# Edits to a minibinder against a Chloroflexota flavin reductase

This site on a flavin reductase from a Chloroflexota bacterium asks a binder to solve a mixed chemical problem. Aromatic and aliphatic groups need to be covered, but they lie among basic side chains, amides and exposed loop backbone, which need polar partners if they are to give up water.

Target sequence: MYRVEVDTEKGVCMPVDDATFRKTMGSFVSGVTVVTTVYDNVRYGMTVSSFCSLSLQPQLLLVCLNSTLPTYNAILKSGKFGVSILAAHQAHLSQRFASREIDKFAGVAWSSGSLGMPLIDDCCTTIECNLAHVLPGGDHAIVVGALMHATTNDHEPLVYAQGAYRQIV

Starting minibinder, 71 residues: SSLFGFESDLFMYQMIERIMDLIDEYLEENGYKSLKDGVSLKKLLKFIRKEGVYISEEDFEDVVKEYEKER

Structure prediction before any mutation:
């Protein structure tokens, strides 16, 4: 198997080519989240695997969001966001919220949380955050949330590695 | 072109790379030189989904277009 690589001197200015970067990042196993918000009565959501805990005191988490996309901009305006950690049976929702669908919430079972965030029903965990900080990270921003509400369910999590959904065995 | 305007591009970039590798694998295993050798995209998508990658037919067609530019 072979690949056609960009072989120009301009393309060599990066330390690692795009394919190697993507493959490298895929080696790190993660869960899958849907990050959501509401602004001006419009619901926004996107699939995010770049999620981690950040702090115990105060209780903070972070997600990394493309700063050019509608969900990111809506979070800045609303000052709040939801995180739904998907269950193993919800790979189709991971795909839906990663897609370019105009109305990603149509036909999706979701409920409004105490802060008004759209939260995916029947997932592993739902979290609602106040926006705490936004830090630059190149073409993405580190979006830091202060945890205000969280609910967990007894489901196996959806697992993502190497560009594919994996089973825990 | 900027076919990678998906809502979740850090997440999608891993999946796109995986899909392109699976296309390469499918072509090699079935003796095709390229997608233009009469490859059924339906069968190809079925193979990709069997490998654990869930992508809509519309989004898959966009990845195929990018595959043809890169590979």
């Amino acid at each position: 198997m072979y690949r056609v690589e960009v072989d120009t001197e301009k393309g060599v200015c990066m330390p690692v080519d795009d394919a190697t970067f993507r493959k490298t990042m895929g080696s790190f196993v993660s869960g899958v989240t849907v990050v959501t918000t509401v602004y001006d009565n419009v619901r926004y959501g996107m699939t995010v695997s770049s999620f981690c805990s950040l702090s115990l005191q105060p209780q903070l988490l972070l997600v990394c969001l493309n700063s050019t996309l509608p969900t990111y901009n809506a979070i800045l305006k609303s000052g709040k966001f939801g995180v739904s950690i998907l269950a193993a049976h919800q790979a189709h929702l991971s795909q839906r919220f990663a897609s370019r669908e105009i109305d990603k919430f149509a036909g999706v079972a979701w409920s409004s949380g105490s802060l008004g965030m759209p939260l995916i029903d029947d997932c592993c965990t739902t979290i609602e955050c106040n926006l705490a900080h936004v830090l630059p990270g190149g073409d993405h921003a580190i979006v830091v949330g202060a945890l205000m509400h969280a609910t967990t369910n007894d489901h196996e999590p959806l697992v993502y590695a190497q560009g594919a959904y994996r089973q825990i065995v | 072109s900027s076919l990678f305007g998906f809502e979740s591009d850090l997440f999608m970039y891993q999946m796109i790379e995986r899909i392109m590798d699976l296309i390469d694998e499918y072509l090699e295993e079935n003796g095709y030189k390229s997608l233009k050798d009469g490859v059924s995209l339906k069968k190809l998508l079925k193979f990709i989904r069997k490998e654990g990658v869930y992508i809509s037919e519309e989004d898959f067609e966009d990845v195929v277009k990018e595959y043809e530019k890169e590979r």

The starting design meets the target mainly through its first helix and the loop before it, with further contacts from a later loop and the third helix. Each variant is built on the incumbent, the best design so far, and compared with it. All structures and outcomes here are computed, and none has been checked by experiment.

## 1. R71->T

R71->T makes the design a poorer predicted binder. R71 is the binder's last residue and has no steady contact with the target, yet with threonine there the complex has no reliable pose. No lost contact accounts for this, and the starting design remains the incumbent.

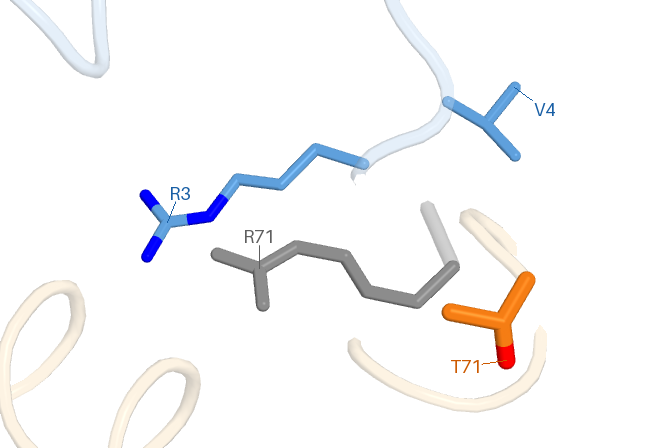
R71->T near target R3 and V4, with the old side chain in gray, the new one in orange and target residues in blue. Only one of the repeated predictions is pictured each time, with dashes for its possible hydrogen bonds; a bond that most other predictions lack is treated as absent in the text.

## 2. R71->Q

With R71->Q, computed binding goes down. Glutamine is longer than threonine and also polar, but the binder's placement is again uncertain. Both replacements remove a positive charge, which might matter to the binder as a whole, though the contacts offer no evidence for that. R71 stays.

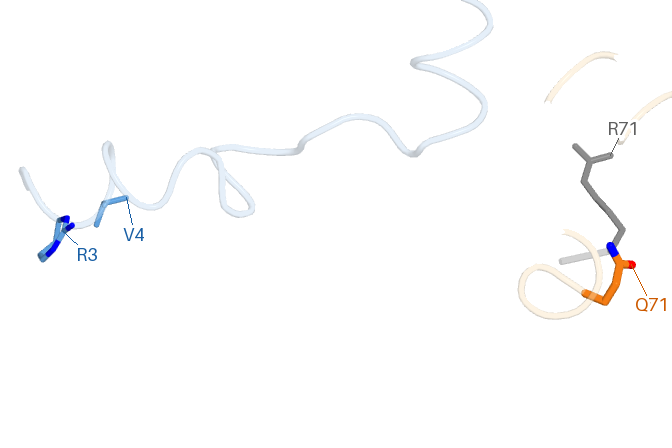
R71->Q beside target R3 and V4.

## 3. E17->N

E17->N leaves predicted binding about the same. In the binder's first helix, E17 lies against target A19 and R22 and forms a salt bridge with R22. The shorter, neutral asparagine keeps only the packing on R22.

Nearby, binder Y13 gains contact with target F21, and binder Q14 gains a hydrogen bond to the backbone of target Q162. These may offset the lost salt bridge. The edit is not carried forward.

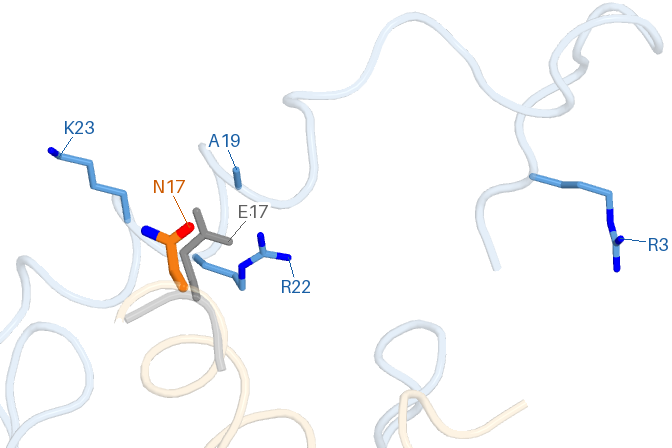
E17->N with target A19, R22 and K23.

## 4. D24->W

The modelled interaction gets weaker with D24->W. D24 sits further along the first helix, with no lasting target contact, and the tryptophan variant cannot be placed with confidence. Trading a small charged group for a large ring may disturb the binder's surface, but the contacts do not show a cause. D24 is retained.

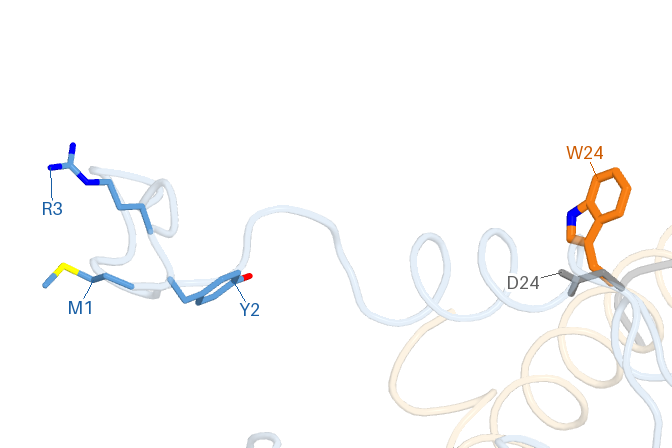
D24->W near target M1, Y2 and R3.

## 5. D9->F

D9->F lowers computed binding. At the start of the first helix, binder D9 hydrogen bonds to target N66 and H140. A phenyl ring can make neither bond and needs more room, and this variant has no dependable pose. The likely reading is that these polar partners help position the helix, so the incumbent keeps its aspartate.

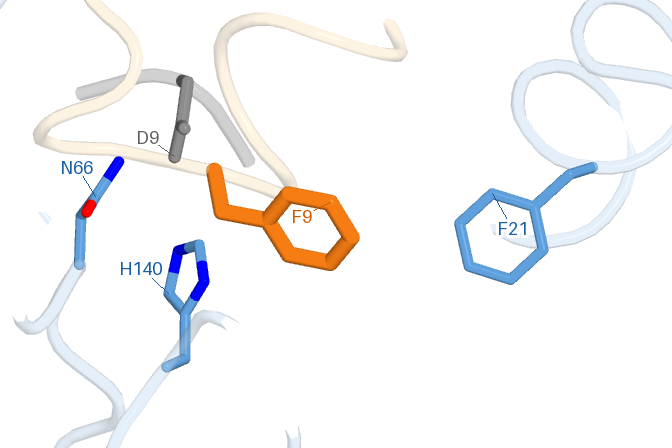
D9->F with target F21, N66 and H140.

## 6. D24->M

D24->M gives a poorer predicted binder. Methionine is slimmer and more flexible than tryptophan, yet the pose is again unresolved, so ring bulk alone cannot explain both results. Each edit swaps an acid for a hydrophobic group at a position with no steady target partner. That shared change may be the cost, and D24 stays.

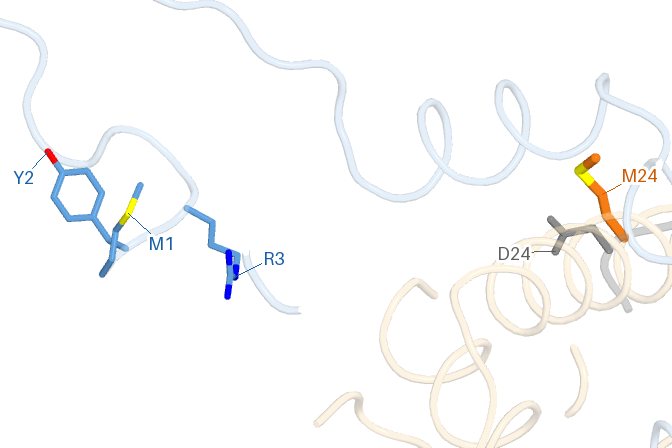
D24->M beside target M1, Y2 and R3.

## 7. E25->P

Computed binding falls with E25->P, and the edit is dropped. Binder E25 makes no steady target contact, but it belongs to the first helix. Proline lacks the backbone NH that a helix uses for hydrogen bonding, so distortion of this helix is a plausible reason why no trustworthy pose emerges.

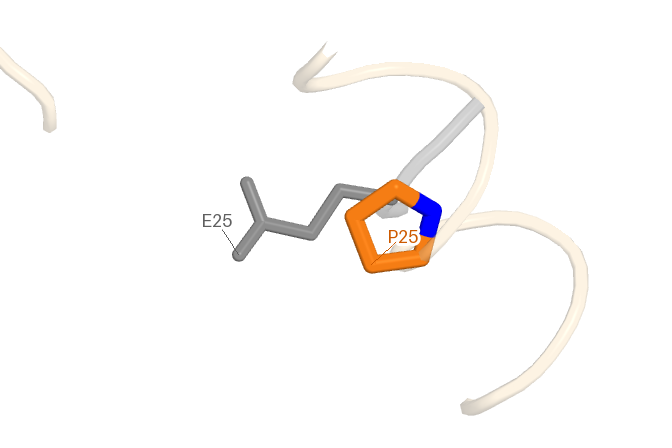
E25->P, with no target residue close enough to be drawn.

## 8. F11->R

F11->R weakens the modelled interaction. In the first helix, binder F11 nestles among target V32, T47, A98, Y160 and Y165, while its backbone hydrogen bonds to Y160. Arginine brings a charge to this largely nonpolar pocket and gives up the ring that fills it. The variant has no reliable pose, consistent with F11 acting as an anchor, and it is set aside.

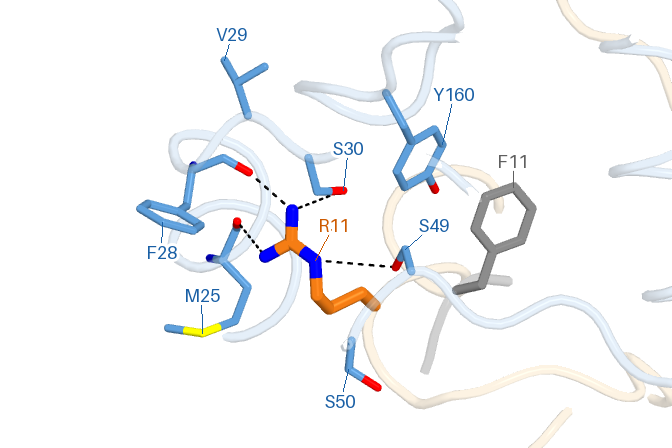
F11->R with target M25, F28, S49, S50 and Y160.

## 9. Y13->M

With Y13->M, the modelled interaction gets much stronger. Tyrosine at this first-helix position packs only against target R22, whereas methionine touches F21, R22 and M25. A flexible, nonpolar chain probably follows this hydrophobic patch better than a rigid ring with a hydroxyl tip.

Binder Q14 also gains a hydrogen bond to the backbone of target Q162, and binder R18 meets target A164. The variant becomes the incumbent.

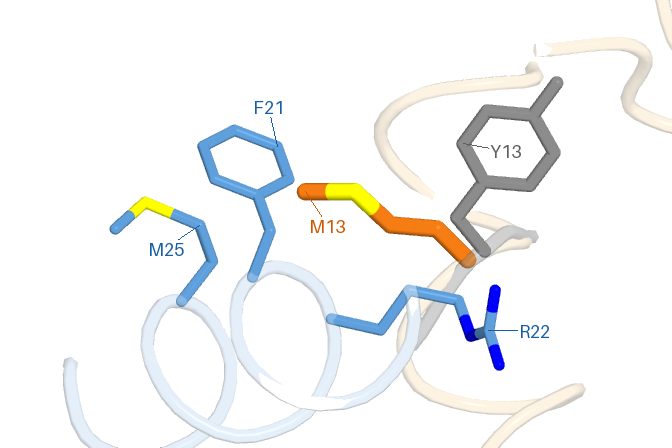
Y13->M with target F21, R22 and M25.

## 10. Y54->R

Y54->R brings no appreciable change in computed binding. In the current incumbent, this binder loop residue rests against target Q95. Arginine preserves that contact and adds a hydrogen bond from its own backbone to Q95. Its long chain seems able to stand in for the ring here, but without a gain Y54 is kept.

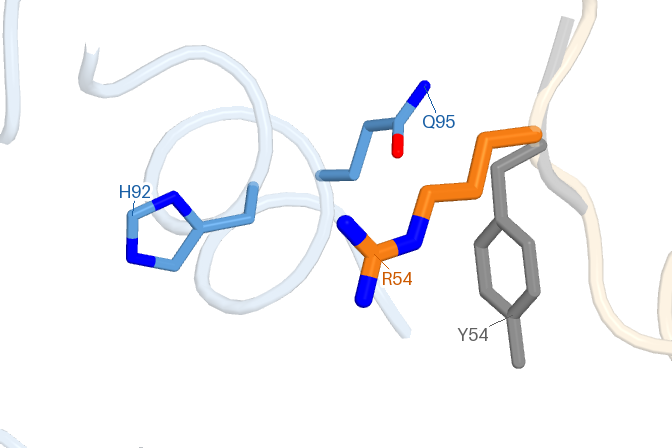
Y54->R with target H92 and Q95.

## 11. D59->N

Computed binding goes up with D59->N. In the binder's third helix, D59 forms a salt bridge with target R100. Asparagine gives that up, hydrogen bonds to both the side chain and the backbone of target Q95, and packs against S99. Unlike a carboxylate, its amide can donate hydrogen bonds, which may suit this spot better.

Binder M15 now touches target G163, and binder Y54 reaches target A91 and Y165. Binder R18 loses target A164, and binder E70 loses a salt bridge to target R22. The new incumbent carries Y13->M/D59->N.

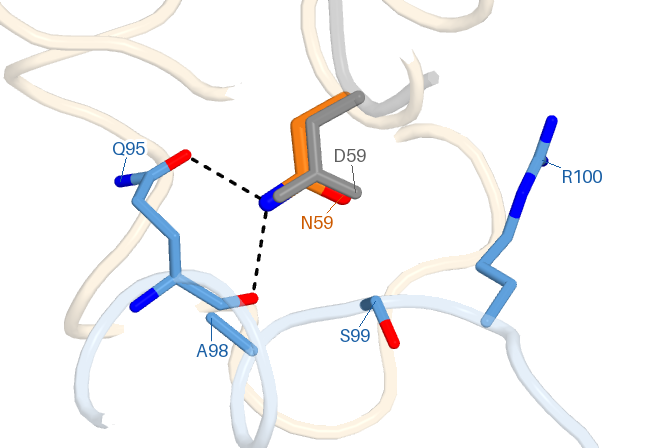
D59->N with target Q95, A98, S99 and R100, the old binder laid onto the new pose.

## 12. L10->M

L10->M makes a far poorer predicted binder. Both leucine and methionine pack against target H140 from the first helix, so the differences lie elsewhere. Binder Q14 loses its hydrogen bond to the backbone of target Q162 and its contact with G163.

Binder F6 and F11 gain contacts with target S99 and S49, respectively, and binder S8 bonds to the backbone of target F97. The helix may be seated differently, but these exchanges do not explain the size of the drop. L10 stays.

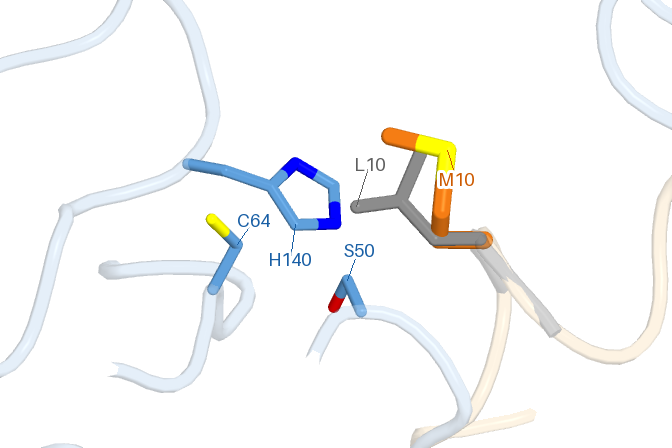
L10->M with target S50, C64 and H140.

## 13. E17->L

The modelled interaction becomes much weaker with E17->L. Leucine cannot reproduce the salt bridge from binder E17 to target R22, and the variant settles into no confident placement. Asparagine also lacks that bridge and was tolerated, although in the starting design. Together the results suggest that this position beside a basic patch needs polarity more than charge. E17 is retained.

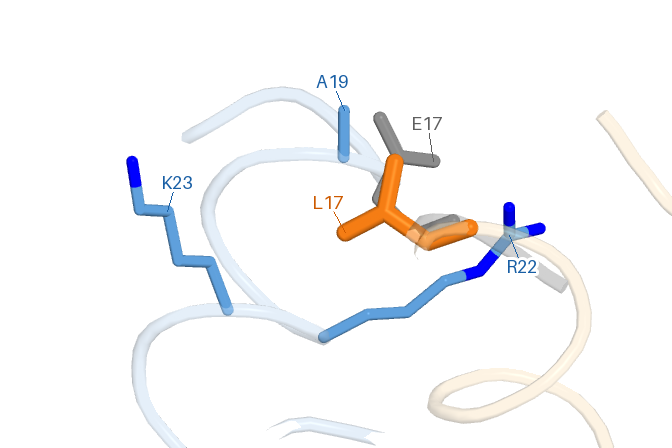
E17->L with target A19, R22 and K23.

## 14. Y54->H

Y54->H sends computed binding sharply down. Binder Y54 now spans target A91, Q95 and Y165, while the smaller histidine ring keeps only Y165. Binder E7 also loses contact with target P70. Arginine, tolerated in an earlier incumbent, still touched Q95, so enough reach to cover that residue may matter more than aromaticity. The tyrosine stays.

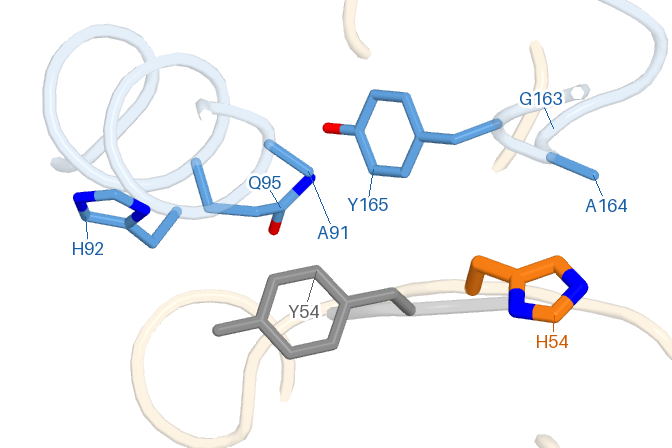
Y54->H with target A91, H92, Q95 and Y165.

## 15. L10->F

With L10->F, the design is a much poorer predicted binder. Phenylalanine still touches target H140, but the binder's preceding loop loses contacts: F6 with target R100, and E7 with target M46 and P70. New hydrogen bonds link the backbones of binder E7 and target A98, and the backbone of binder M15 to target Y160.

Since both a longer chain and a larger ring fare badly, leucine's compact, branched shape probably matters here. The edit is not kept.

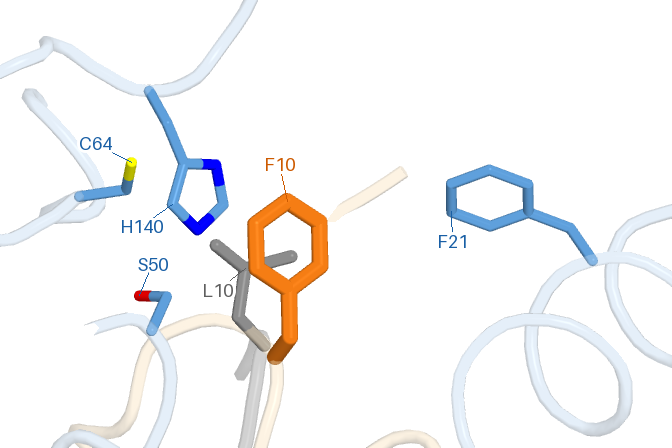
L10->F with target F21, S50, C64 and H140.

## 16. V53->D

V53->D strengthens the modelled interaction. Valine and aspartate alike only graze target G163 and A164 from this binder loop, so direct contacts do not explain the gain.

Elsewhere, hydrogen bonds appear from binder S8 to the backbone of target F97, from the backbone of binder M15 to target Y160, and from binder S56 to target Q95. Binder Q14 loses its bond to the backbone of target Q162 and its packing on G163. Aspartate may shift the loop and, with it, the binder's seating. The edit is carried forward.

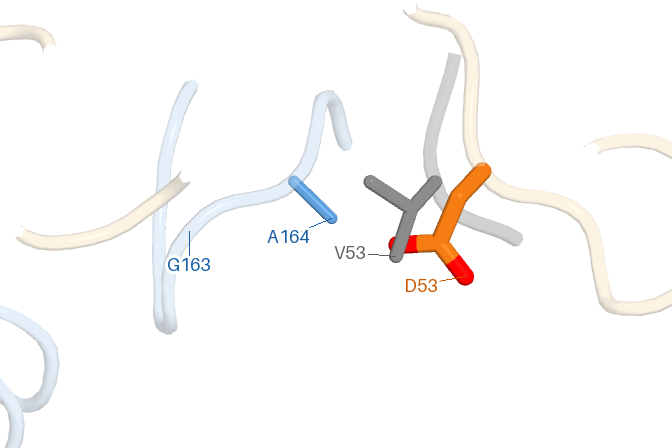
V53->D beside target G163 and A164.

## The resulting design

The best design overall carries Y13->M/V53->D/D59->N. It is a far better predicted binder than the start, and its interface is modelled with confidence.

Final sequence: SSLFGFESDLFMMQMIERIMDLIDEYLEENGYKSLKDGVSLKKLLKFIRKEGDYISEENFEDVVKEYEKER

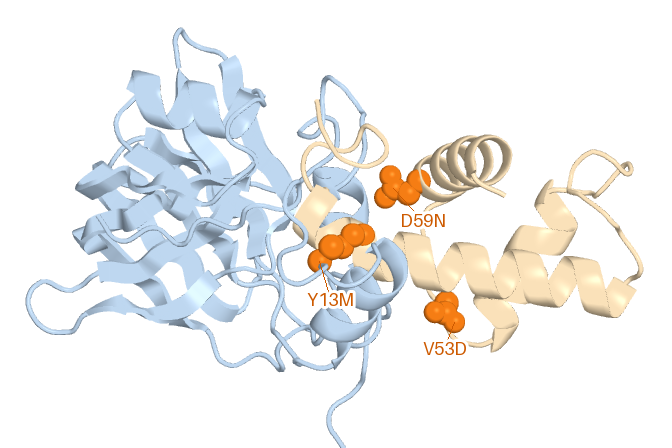
The whole final complex, with the target in pale blue, the binder in pale orange and the side chains that differ from the start as orange spheres.

## What this target wants from a binder

The predictions favor a first helix that pairs well-fitted hydrophobic groups with specific polar ones. On the binder, that means an aromatic F11 in the pocket around target Y160 and Y165, a compact L10 against target H140, and a flexible M13 across target F21, R22 and M25. Binder position 9 appears to need a hydrogen-bonding partner for target N66 and H140, and position 17 a polar group beside target R22.

Around target Q95, the models favor a long side chain at binder position 54 and a neutral amide at 59, with aspartate at the neighboring loop position 53. In the final model, binder D62 and E66 supply the salt bridges to target R100.

The predictions argue against a charge at binder position 11, hydrophobic replacements at 9, 17 or 24, methionine or phenylalanine at 10, histidine at 54 and proline in the first helix. They also caution against treating residues without steady target contacts as free to change, since edits at binder D24, E25 and R71 all lower computed binding.